Q: The target is ribosomal large subunit pseudouridine synthase B from unclassified Caudoviricetes, possibly just one domain: METSIYTGLKFTTSEVNQNFKIKAHTTNKSGKNLNTLLGVSGLIKLVGVEFANKFIERAFNSGQDKHTSKLRSGVRVTFYSH

The starting binder is an antibody Fv: VH: EVQLLESGPGLVKPSQTLSLTCTVSGGSISDSRLFWSWIRQHPGKGLEWIGYIRPSGSPNYNPSLKSRVAMSVDTSKNQFSLTLSSVTAADTAVYYCARGERKKRKLDIWGQGTLVTVSS VL: DIQMTQSPSSLSASVGDRVTIACRASQSIGNSLNWYQQKPGKAPKLLIYAASKLQSGVPSRFSGSGSGTDFTLTISSVRPEDFATYFCQQLYDGLFTFGQGTKVDIK

Co-folded model of the target and the binder:
């Protein structure tokens, strides 16, 4: 069984999960910060495959332990390096 | 003990394609925490990075060589490969393969190198 | 594109000397810098990674320092087996660049 999301994604789910943890950062109507652990499928649903590919590619090429990217919508996603 | 060994023709004619294979022993090429690199050294000169490839087959190339370079991984043979098209005498060099660790960002294991001469 | 410049291009030293080699990056690379030793006819050997971390099996007389744009490799007391060429390498942002090398010769 393939472990990757096959439509346009350049990475397997396994290689991403072995290397990174991914969280989305949002605020509710009360102003409370919410941090949601994302799988690769959840990331794609939230940000689309084009952004997901760029985000994961940056993670693999970065020397950073973590990095937050901000979408035009205001949604923020962070990778954390294992 | 992990070891890397380059193989391929030592002599290539101008305008042809140079092809090299690196065989990995004592470890798995499929470990997603690693990447696999090619580096070359012209006679009497310094080191030039050619590119690397992740086990998934996703490469990253030196922009100066990108139009002529292709890399691939064969997980069933525990090998990764380099092709360089349209070679000239300027491509004469010792070619090294090397293992890289993503998180520690180091090339910690190198092959012994193989000389490729481009000559008529 | 990040360019790496080493200095000096060559130097002569006697056994027991302290040797320093500098590497400058054209822009900040944090600590994403490695040092390699190469002897004639041999592959490069990793000495230092992350600017200052000693690779397993490398003698403690080798040390690295610096961050950002300016980095130094130091051999505290040169031994006969240390006469070689030394390269720095940056790995910032997915593109790798080597310095041109520094040859350390016996005086």
């Amino acid at each position: 069984m393939e472990t990757s999301i096959y439509t346009g994604l350049k990475f397997t789910t396994s290689e991403v999960n072995q290397n990174f943890k991914i969280k989305a950062h949002t605020t509710n109507k009360s102003g409370k910060n919410l941090n949601t652990l994302l799988g690769v499928s959840g990331l794609i649903k939230l940000v689309g495959v084009e952004f997901a590919n760029k985000f994961i590619e940056r993670a693999f090429n970065s020397g950073q332990d973590k990095h937050t990217s901000k979408l035009r919508s205001g949604v923020r996603v962070t990778f954390y390096s294992h | 003990e992990v070891q890397l060994l380059e193989s391929g023709p030592g002599l290539v004619k101008p305008s042809q394609t140079l092809s090299l294979t690196c065989t990995v022993s004592g470890g798995s090429i499929s470990d997603s925490r690693l990447f696999w690199s090619w580096i070359r050294q012209h006679p009497g000169k310094g080191l030039e990075w050619i590119g690397y490839i992740r086990p998934s087959g996703s490469p990253n190339y030196n922009p100066s060589l990108k139009s002529r370079v292709a890399m691939s991984v064969d997980t069933s043979k525990n090998q990764f490969s380099l092709t360089l098209s349209s070679v000239t005498a300027a491509d004469t060099a010792v070619y090294y393969c090397a293992r890289g660790e993503r998180k520690k960002r180091k090339l910690d294991i190198w092959g012994q190198g193989t000389l490729v001469t481009v000559s008529s | 594109d990040i360019q790496m410049t080493q200095s000096p291009s060559s130097l002569s030293a006697s056994v027991g000397d302290r040797v320093t080699i500098a590497c400058r990056a054209s822009q900040s690379i944090g600590n994403s810098l490695n040092w390699y030793q190469q002897k004639p006819g041999k592959a490069p050997k990793l000495l230092i990674y992350a600017a200052s971390k000693l690779q397993s099996g490398v003698p403690s007389r080798f040390s690295g320092s610096g961050s950002g744009t300016d980095f130094t490799l130091t051999i505290s007391s040169v031994r006969p087996e240390d006469f070689a060429t030394y390269f720095c390498q940056q790995l910032y942002d997915g593109l790798f660049t080597f310095g041109q090398g520094t040859k350390v010769d016996i005086k």

Where do they meet?

A: At target helix residues E15, Q18, N19, F60 and N61, strand residues F20 and S81, and loop residues F11, S62 to D65, and H82. Binder residues are marked heavy or light and numbered sequentially along each chain, not by an antibody scheme. All three heavy CDRs make contact, as does light CDR-L3. Every structure and binding effect here is computed, and none has been tested experimentally.

Q: Heavy R54, in CDR-H2, rests against target F60. Should I expect heavy R54->Y to leave binding intact, or change it?

A: Change it, much for the worse, the prediction says. The variant has no reliable pose, so its contacts cannot explain why.

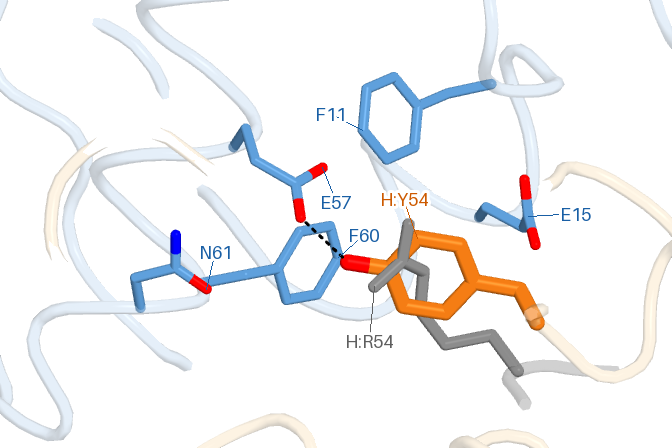
Heavy R54->Y near target E15, E57 and F60, with the old side chain gray, the new one orange and target residues blue. The close-ups each come from a single predicted structure, whose polar contacts are dashed; the text goes by what most predictions agree on, which may be fewer bonds.

Q: True or false: heavy R54->H, replacing that same contact with target F60, would outperform the starting design.

A: False, it is predicted to underperform badly, again without a dependable pose. Both rings fail, so arginine's charge or flexible reach may matter.

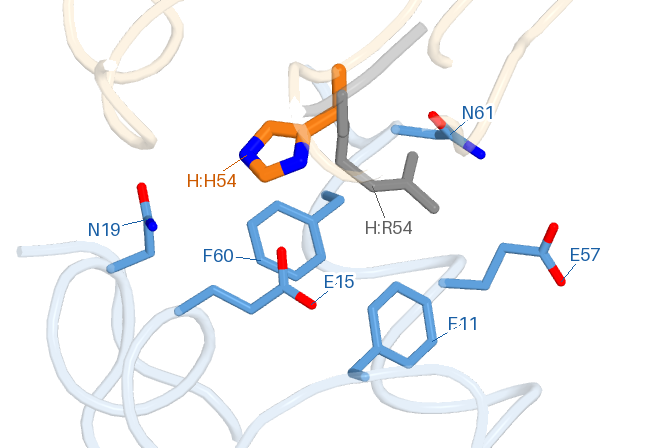
Heavy R54->H near target E15, N19, E57 and F60.

Q: Heavy K104, in CDR-H3, has no consistent target contact. So if I introduce heavy K104->Y, does binding go down?

A: No, predicted binding goes up, and the mutation is carried forward. The tyrosine only grazes target D65, while heavy R105 gains contact with target S62 and heavy S56 loses its hydrogen bond to target E15. The benefit may come indirectly, through the loop's positioning.

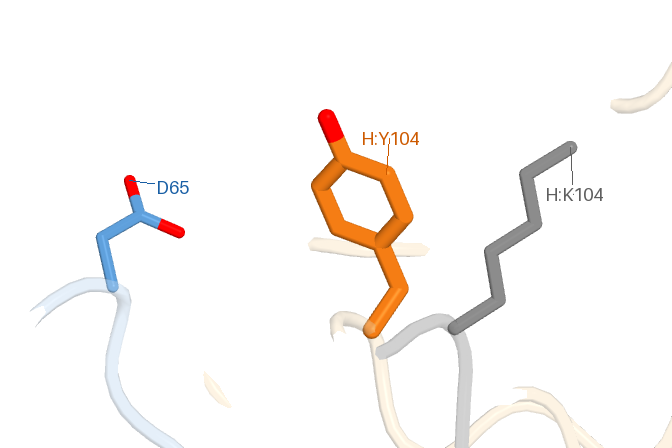
Heavy K104->Y near target D65.

Q: Neighboring heavy K103 lies against target H82. Does heavy K103->Q retain, exceed or fall short of the binding of the best design so far?

A: It falls far short in the prediction. No trustworthy pose emerges, leaving the cause unclear.

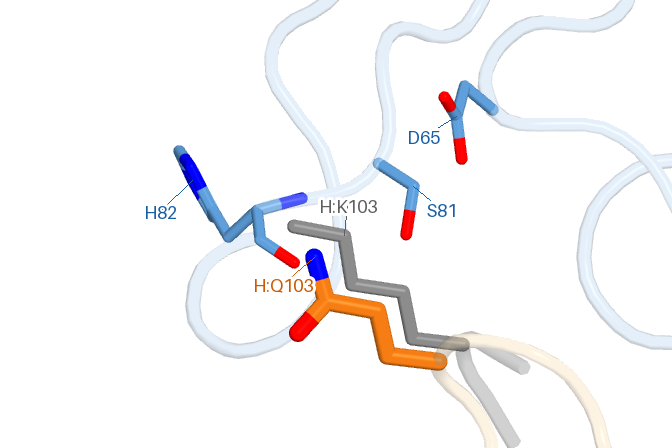
Heavy K103->Q, laid onto the earlier design's pose, near target D65, S81 and H82.

Q: Heavy R54 now forms a salt bridge with target E57 besides touching F60. Should I expect heavy R54->Y to leave binding intact in this background, or change it?

A: Change it, with another large predicted loss and no settled pose. Tyrosine cannot form that salt bridge, which fits a need for positive charge here.

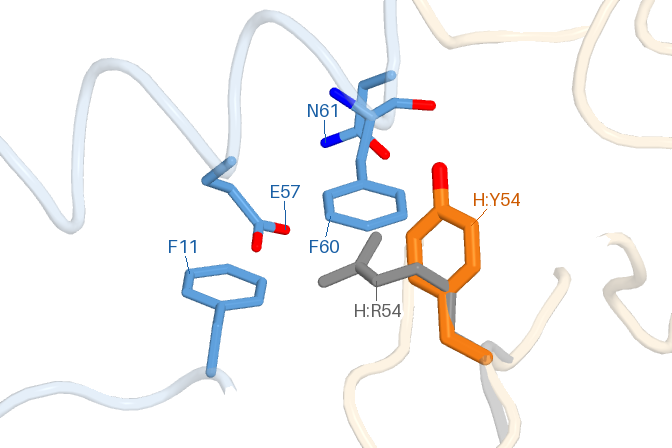
Heavy R54->Y, laid onto the earlier design's pose, near target E57 and F60.

Q: True or false: heavy K103->N, replacing the lysine against target H82, would outperform the best design so far.

A: False, it is expected to underperform. The asparagine hydrogen-bonds to target S81, and heavy Y104 gains a backbone hydrogen bond with target G63. These apparently do not make up for lysine's reach or charge in this background.

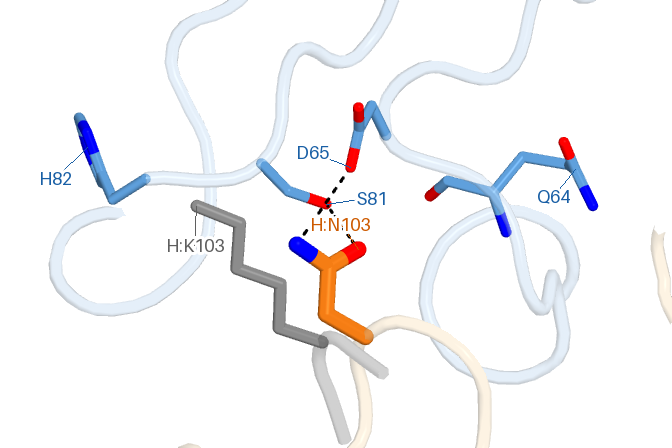
Heavy K103->N near target Q64, D65, S81 and H82.

Q: Light L91, in CDR-L3, just brushes target G63. If I introduce light L91->V, does binding go down?

A: No, modeled binding goes up, and the valine is kept. Light V91 and Y92 both form backbone-to-backbone hydrogen bonds with target G63. A smaller side chain probably lets the two backbones approach more closely.

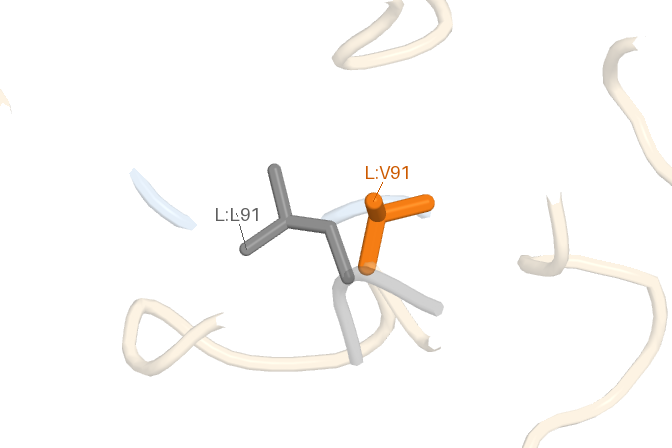
Light L91->V, with no target residue close enough to be drawn.

Q: Heavy R102, in CDR-H3, hydrogen-bonds to target N19 and S81 and lies against N19, F20 and F60. Does heavy R102->Y retain, exceed or fall short of the current binding?

A: It is predicted to fall far short. Tyrosine keeps only the contact with target F60. Heavy Y104 gains a hydrogen bond to target D65, but heavy S32, R54 and R105 all lose contacts. A ring seems unable to replace arginine's combination of packing and hydrogen bonding.

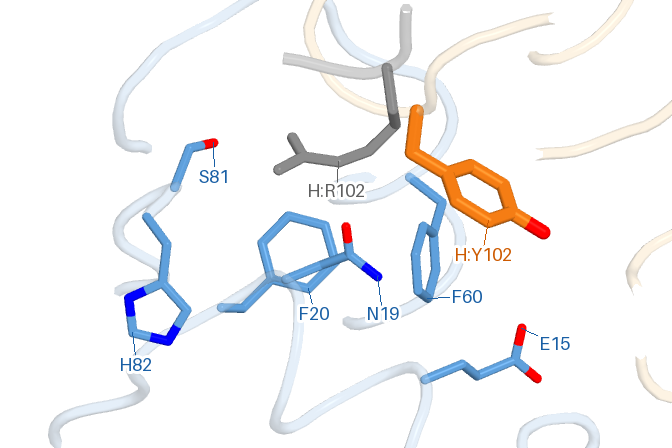
Heavy R102->Y near target N19, F20, F60 and S81.

Q: Should I expect heavy R102->G, at that same site between target N19, F20, F60 and S81, to leave binding intact, or change it?

A: Change it, far for the worse in the model. Glycine makes no lasting contact. Heavy S56 regains its bond to target E15, but heavy S32, heavy R105 and light Y92 lose contacts, suggesting that the arginine anchors the surrounding loops too.

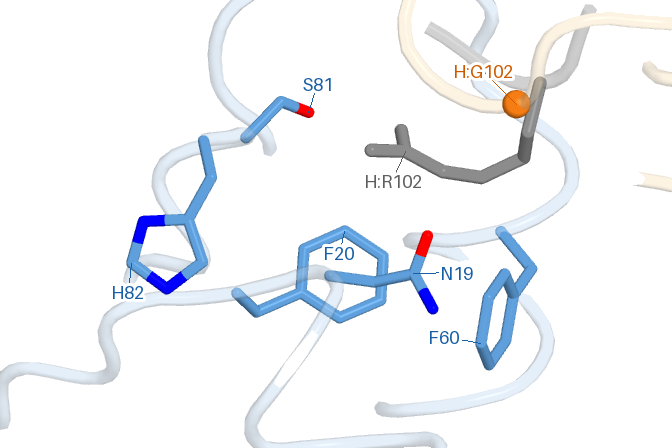
Heavy R102->G near target N19, F20, F60 and S81.

Q: Light V91 shares a backbone hydrogen bond with target G63. True or false: light V91->A would outperform the best design so far.

A: False, the two are predicted to roughly tie, so valine stays. Alanine only skims target G63, and light S32 loses its hydrogen bond there. Perhaps in compensation, heavy K103 gains a salt bridge with target D65 and light Y92 a hydrogen bond to target Q64.

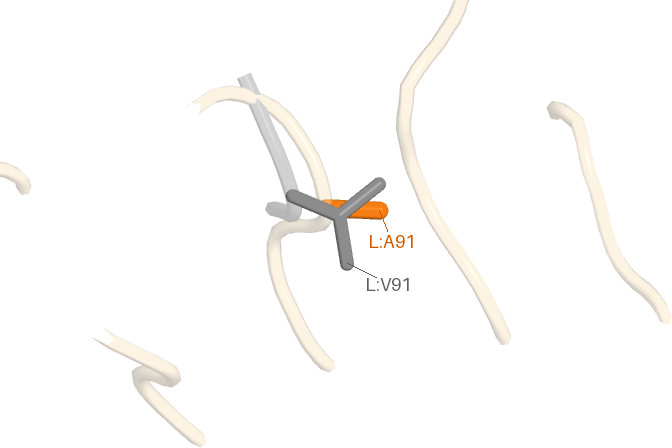
Light V91->A, with no target residue close enough to be drawn.

Q: Heavy S58, in CDR-H2, has only a glancing contact with target E57. So if I introduce heavy S58->Y, does binding go down?

A: Yes, predicted binding drops. The tyrosine lies against target K10 and hydrogen-bonds to its backbone. These added contacts do not explain the loss.

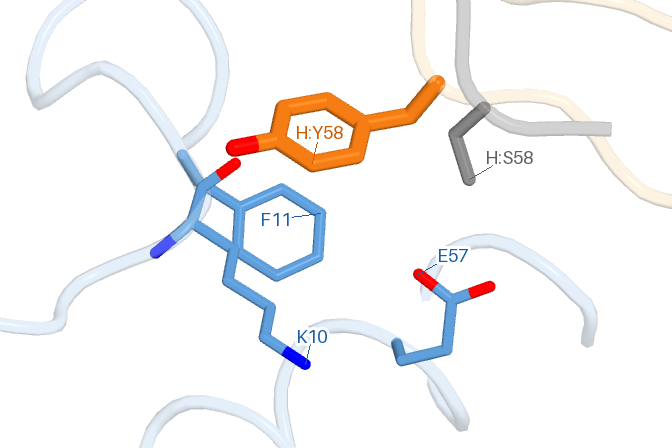
Heavy S58->Y near target K10, F11 and E57.

Q: Heavy R33, in CDR-H1, scarcely reaches target Q18 and N19. Does heavy R33->P retain, exceed or fall short of the binding of the best design so far?

A: Its computed binding falls far short, with no reliable pose. Proline restricts the backbone and might distort the loop, though losing arginine could itself be the problem.

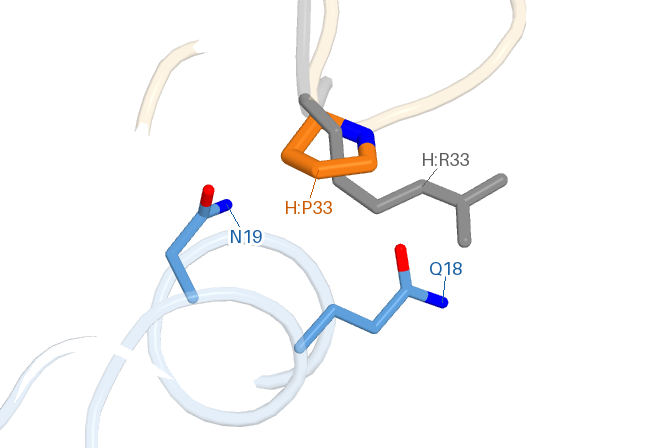
Heavy R33->P near target Q18 and N19.

Q: Heavy S32, next door, touches target E15 and hydrogen-bonds to Q18 and N19. Should I expect heavy S32->G to leave binding intact, or change it?

A: Change it, for the worse, by prediction. Only the hydrogen bond from its backbone to target N19 survives. The serine hydroxyl probably suits the amide side chains on this target helix.

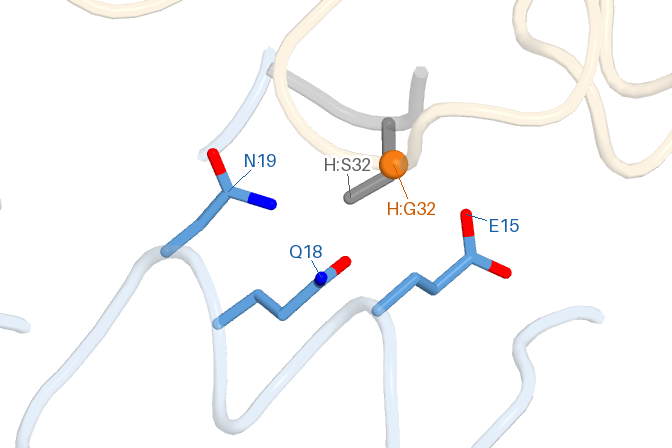
Heavy S32->G near target E15, Q18 and N19.

Q: True or false: heavy R33->S, replacing the arginine that skirts target Q18 and N19, would outperform the best design so far.

A: False, it is predicted to do far worse. Serine just grazes target N19, and heavy S32 loses contact with target E15. Since serine and proline both fail, arginine may support the loop or supply useful charge, though its sparse contacts leave that uncertain.

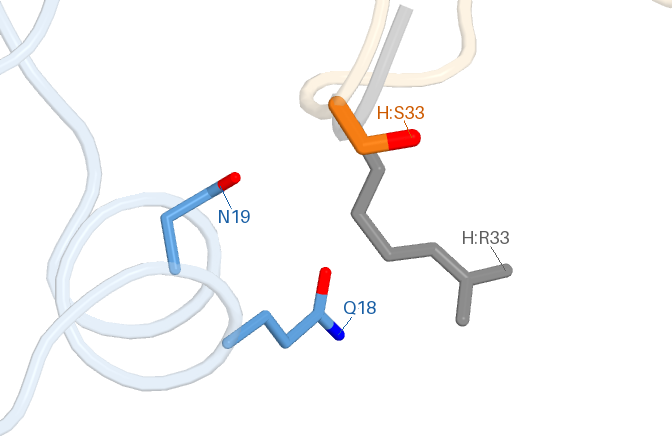
Heavy R33->S near target Q18 and N19.

Q: Heavy R105, in CDR-H3, hydrogen-bonds to the backbone of target F60 and lies along N61, S62 and G63. If I introduce heavy R105->K, does binding go down?

A: No, it is predicted to go up, and lysine is carried forward. It hydrogen-bonds to the backbones of target F60 and S62 while still touching N61. Heavy N60 also replaces heavy Y52 as a hydrogen-bond partner of target N61. Lysine's compact charged tip may fit better among the backbone carbonyls at this helix end.

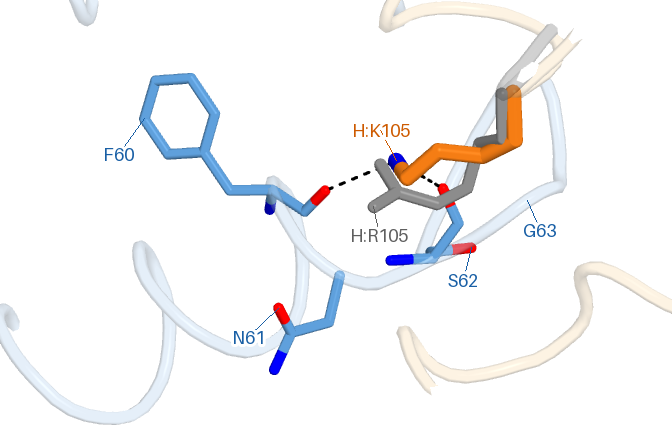
Heavy R105->K near target F60, N61, S62 and G63.

Q: Light G94, in CDR-L3, makes a backbone-to-backbone hydrogen bond with target N61. Does light G94->S retain, exceed or fall short of the current binding?

A: It falls short in the model. Serine touches target N61 without that bond. Heavy K105 trades its bonds to target F60 and S62 for one to N61 and a contact with G63, and light S32 loses its bond to target G63. Glycine's small size or backbone freedom probably permits the close fit.

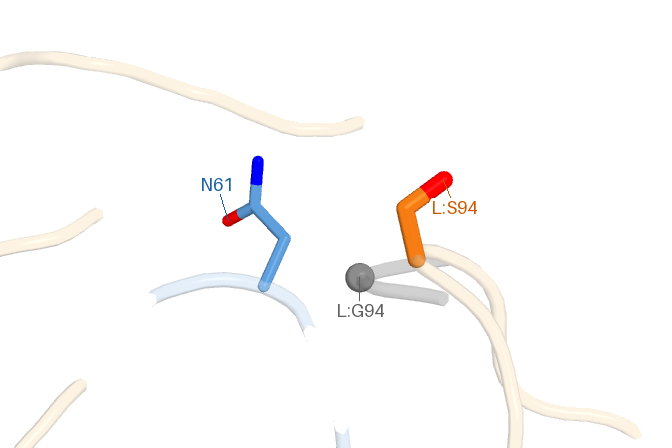
Light G94->S near target N61.

Q: Heavy K103 now rests against target S81. Should I expect heavy K103->Q to leave binding intact in this background, or change it?

A: Leave it about intact, the prediction says, so lysine stays. Glutamine keeps the contact with target S81, heavy Y104 settles against target D65, and heavy K105 loses its bond to target S62. The same mutation was very costly earlier, so the intervening changes may have reduced reliance on this lysine.

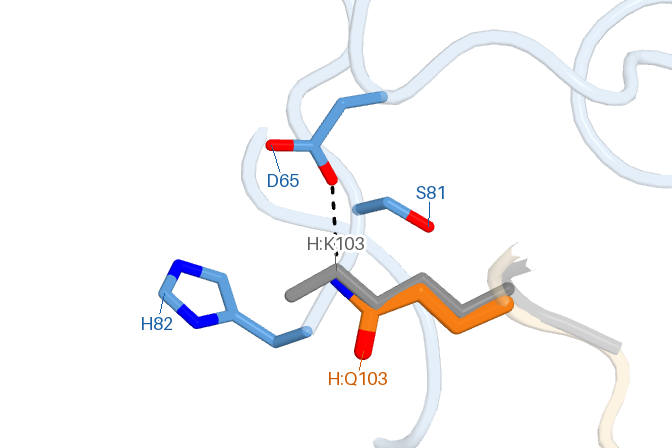
Heavy K103->Q near target D65, S81 and H82.

Q: Which design comes out best overall?

A: The one with heavy K104->Y + light L91->V + heavy R105->K. It is predicted to bind far better than the start, with a confidently modeled interface.

Its sequence is: VH: EVQLLESGPGLVKPSQTLSLTCTVSGGSISDSRLFWSWIRQHPGKGLEWIGYIRPSGSPNYNPSLKSRVAMSVDTSKNQFSLTLSSVTAADTAVYYCARGERKYKKLDIWGQGTLVTVSS VL: DIQMTQSPSSLSASVGDRVTIACRASQSIGNSLNWYQQKPGKAPKLLIYAASKLQSGVPSRFSGSGSGTDFTLTISSVRPEDFATYFCQQVYDGLFTFGQGTKVDIK

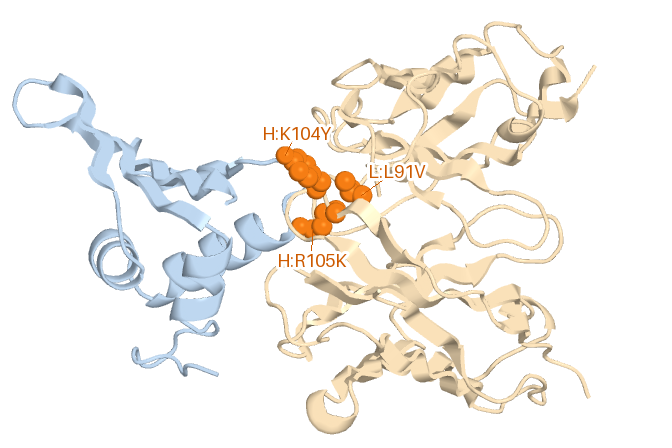
The whole final complex, with the target pale blue, the binder pale orange and side chains that differ from the start as orange spheres.

Q: What does this target want from a binder?

A: The predictions favor arginine at heavy 102, spanning target N19, F20, F60 and S81, and serine at heavy 32, bonding to target Q18 and N19. They favor arginine at heavy 54, where it can lie against target F60 and reach a glutamate, E15 in the final design. Arginine is also preferred at heavy 33, despite little direct contact.

From target F60 to Q64, the predictions largely reward hydrogen bonds to the backbone. That means lysine at heavy 105, glycine at light 94, and a small side chain, valine or alanine, at light 91. Light I29, S32 and Y92 add bonds to target G63 or Q64, and heavy N60 bonds to target N61. Tyrosine is favored over lysine at heavy 104, probably indirectly.

The predictions argue against the rings tried at heavy 54, 58 and 102, and against trimming heavy 32, 33 or 102. Lysine is the safer choice at heavy 103, where tolerance for glutamine depends on the rest of the interface.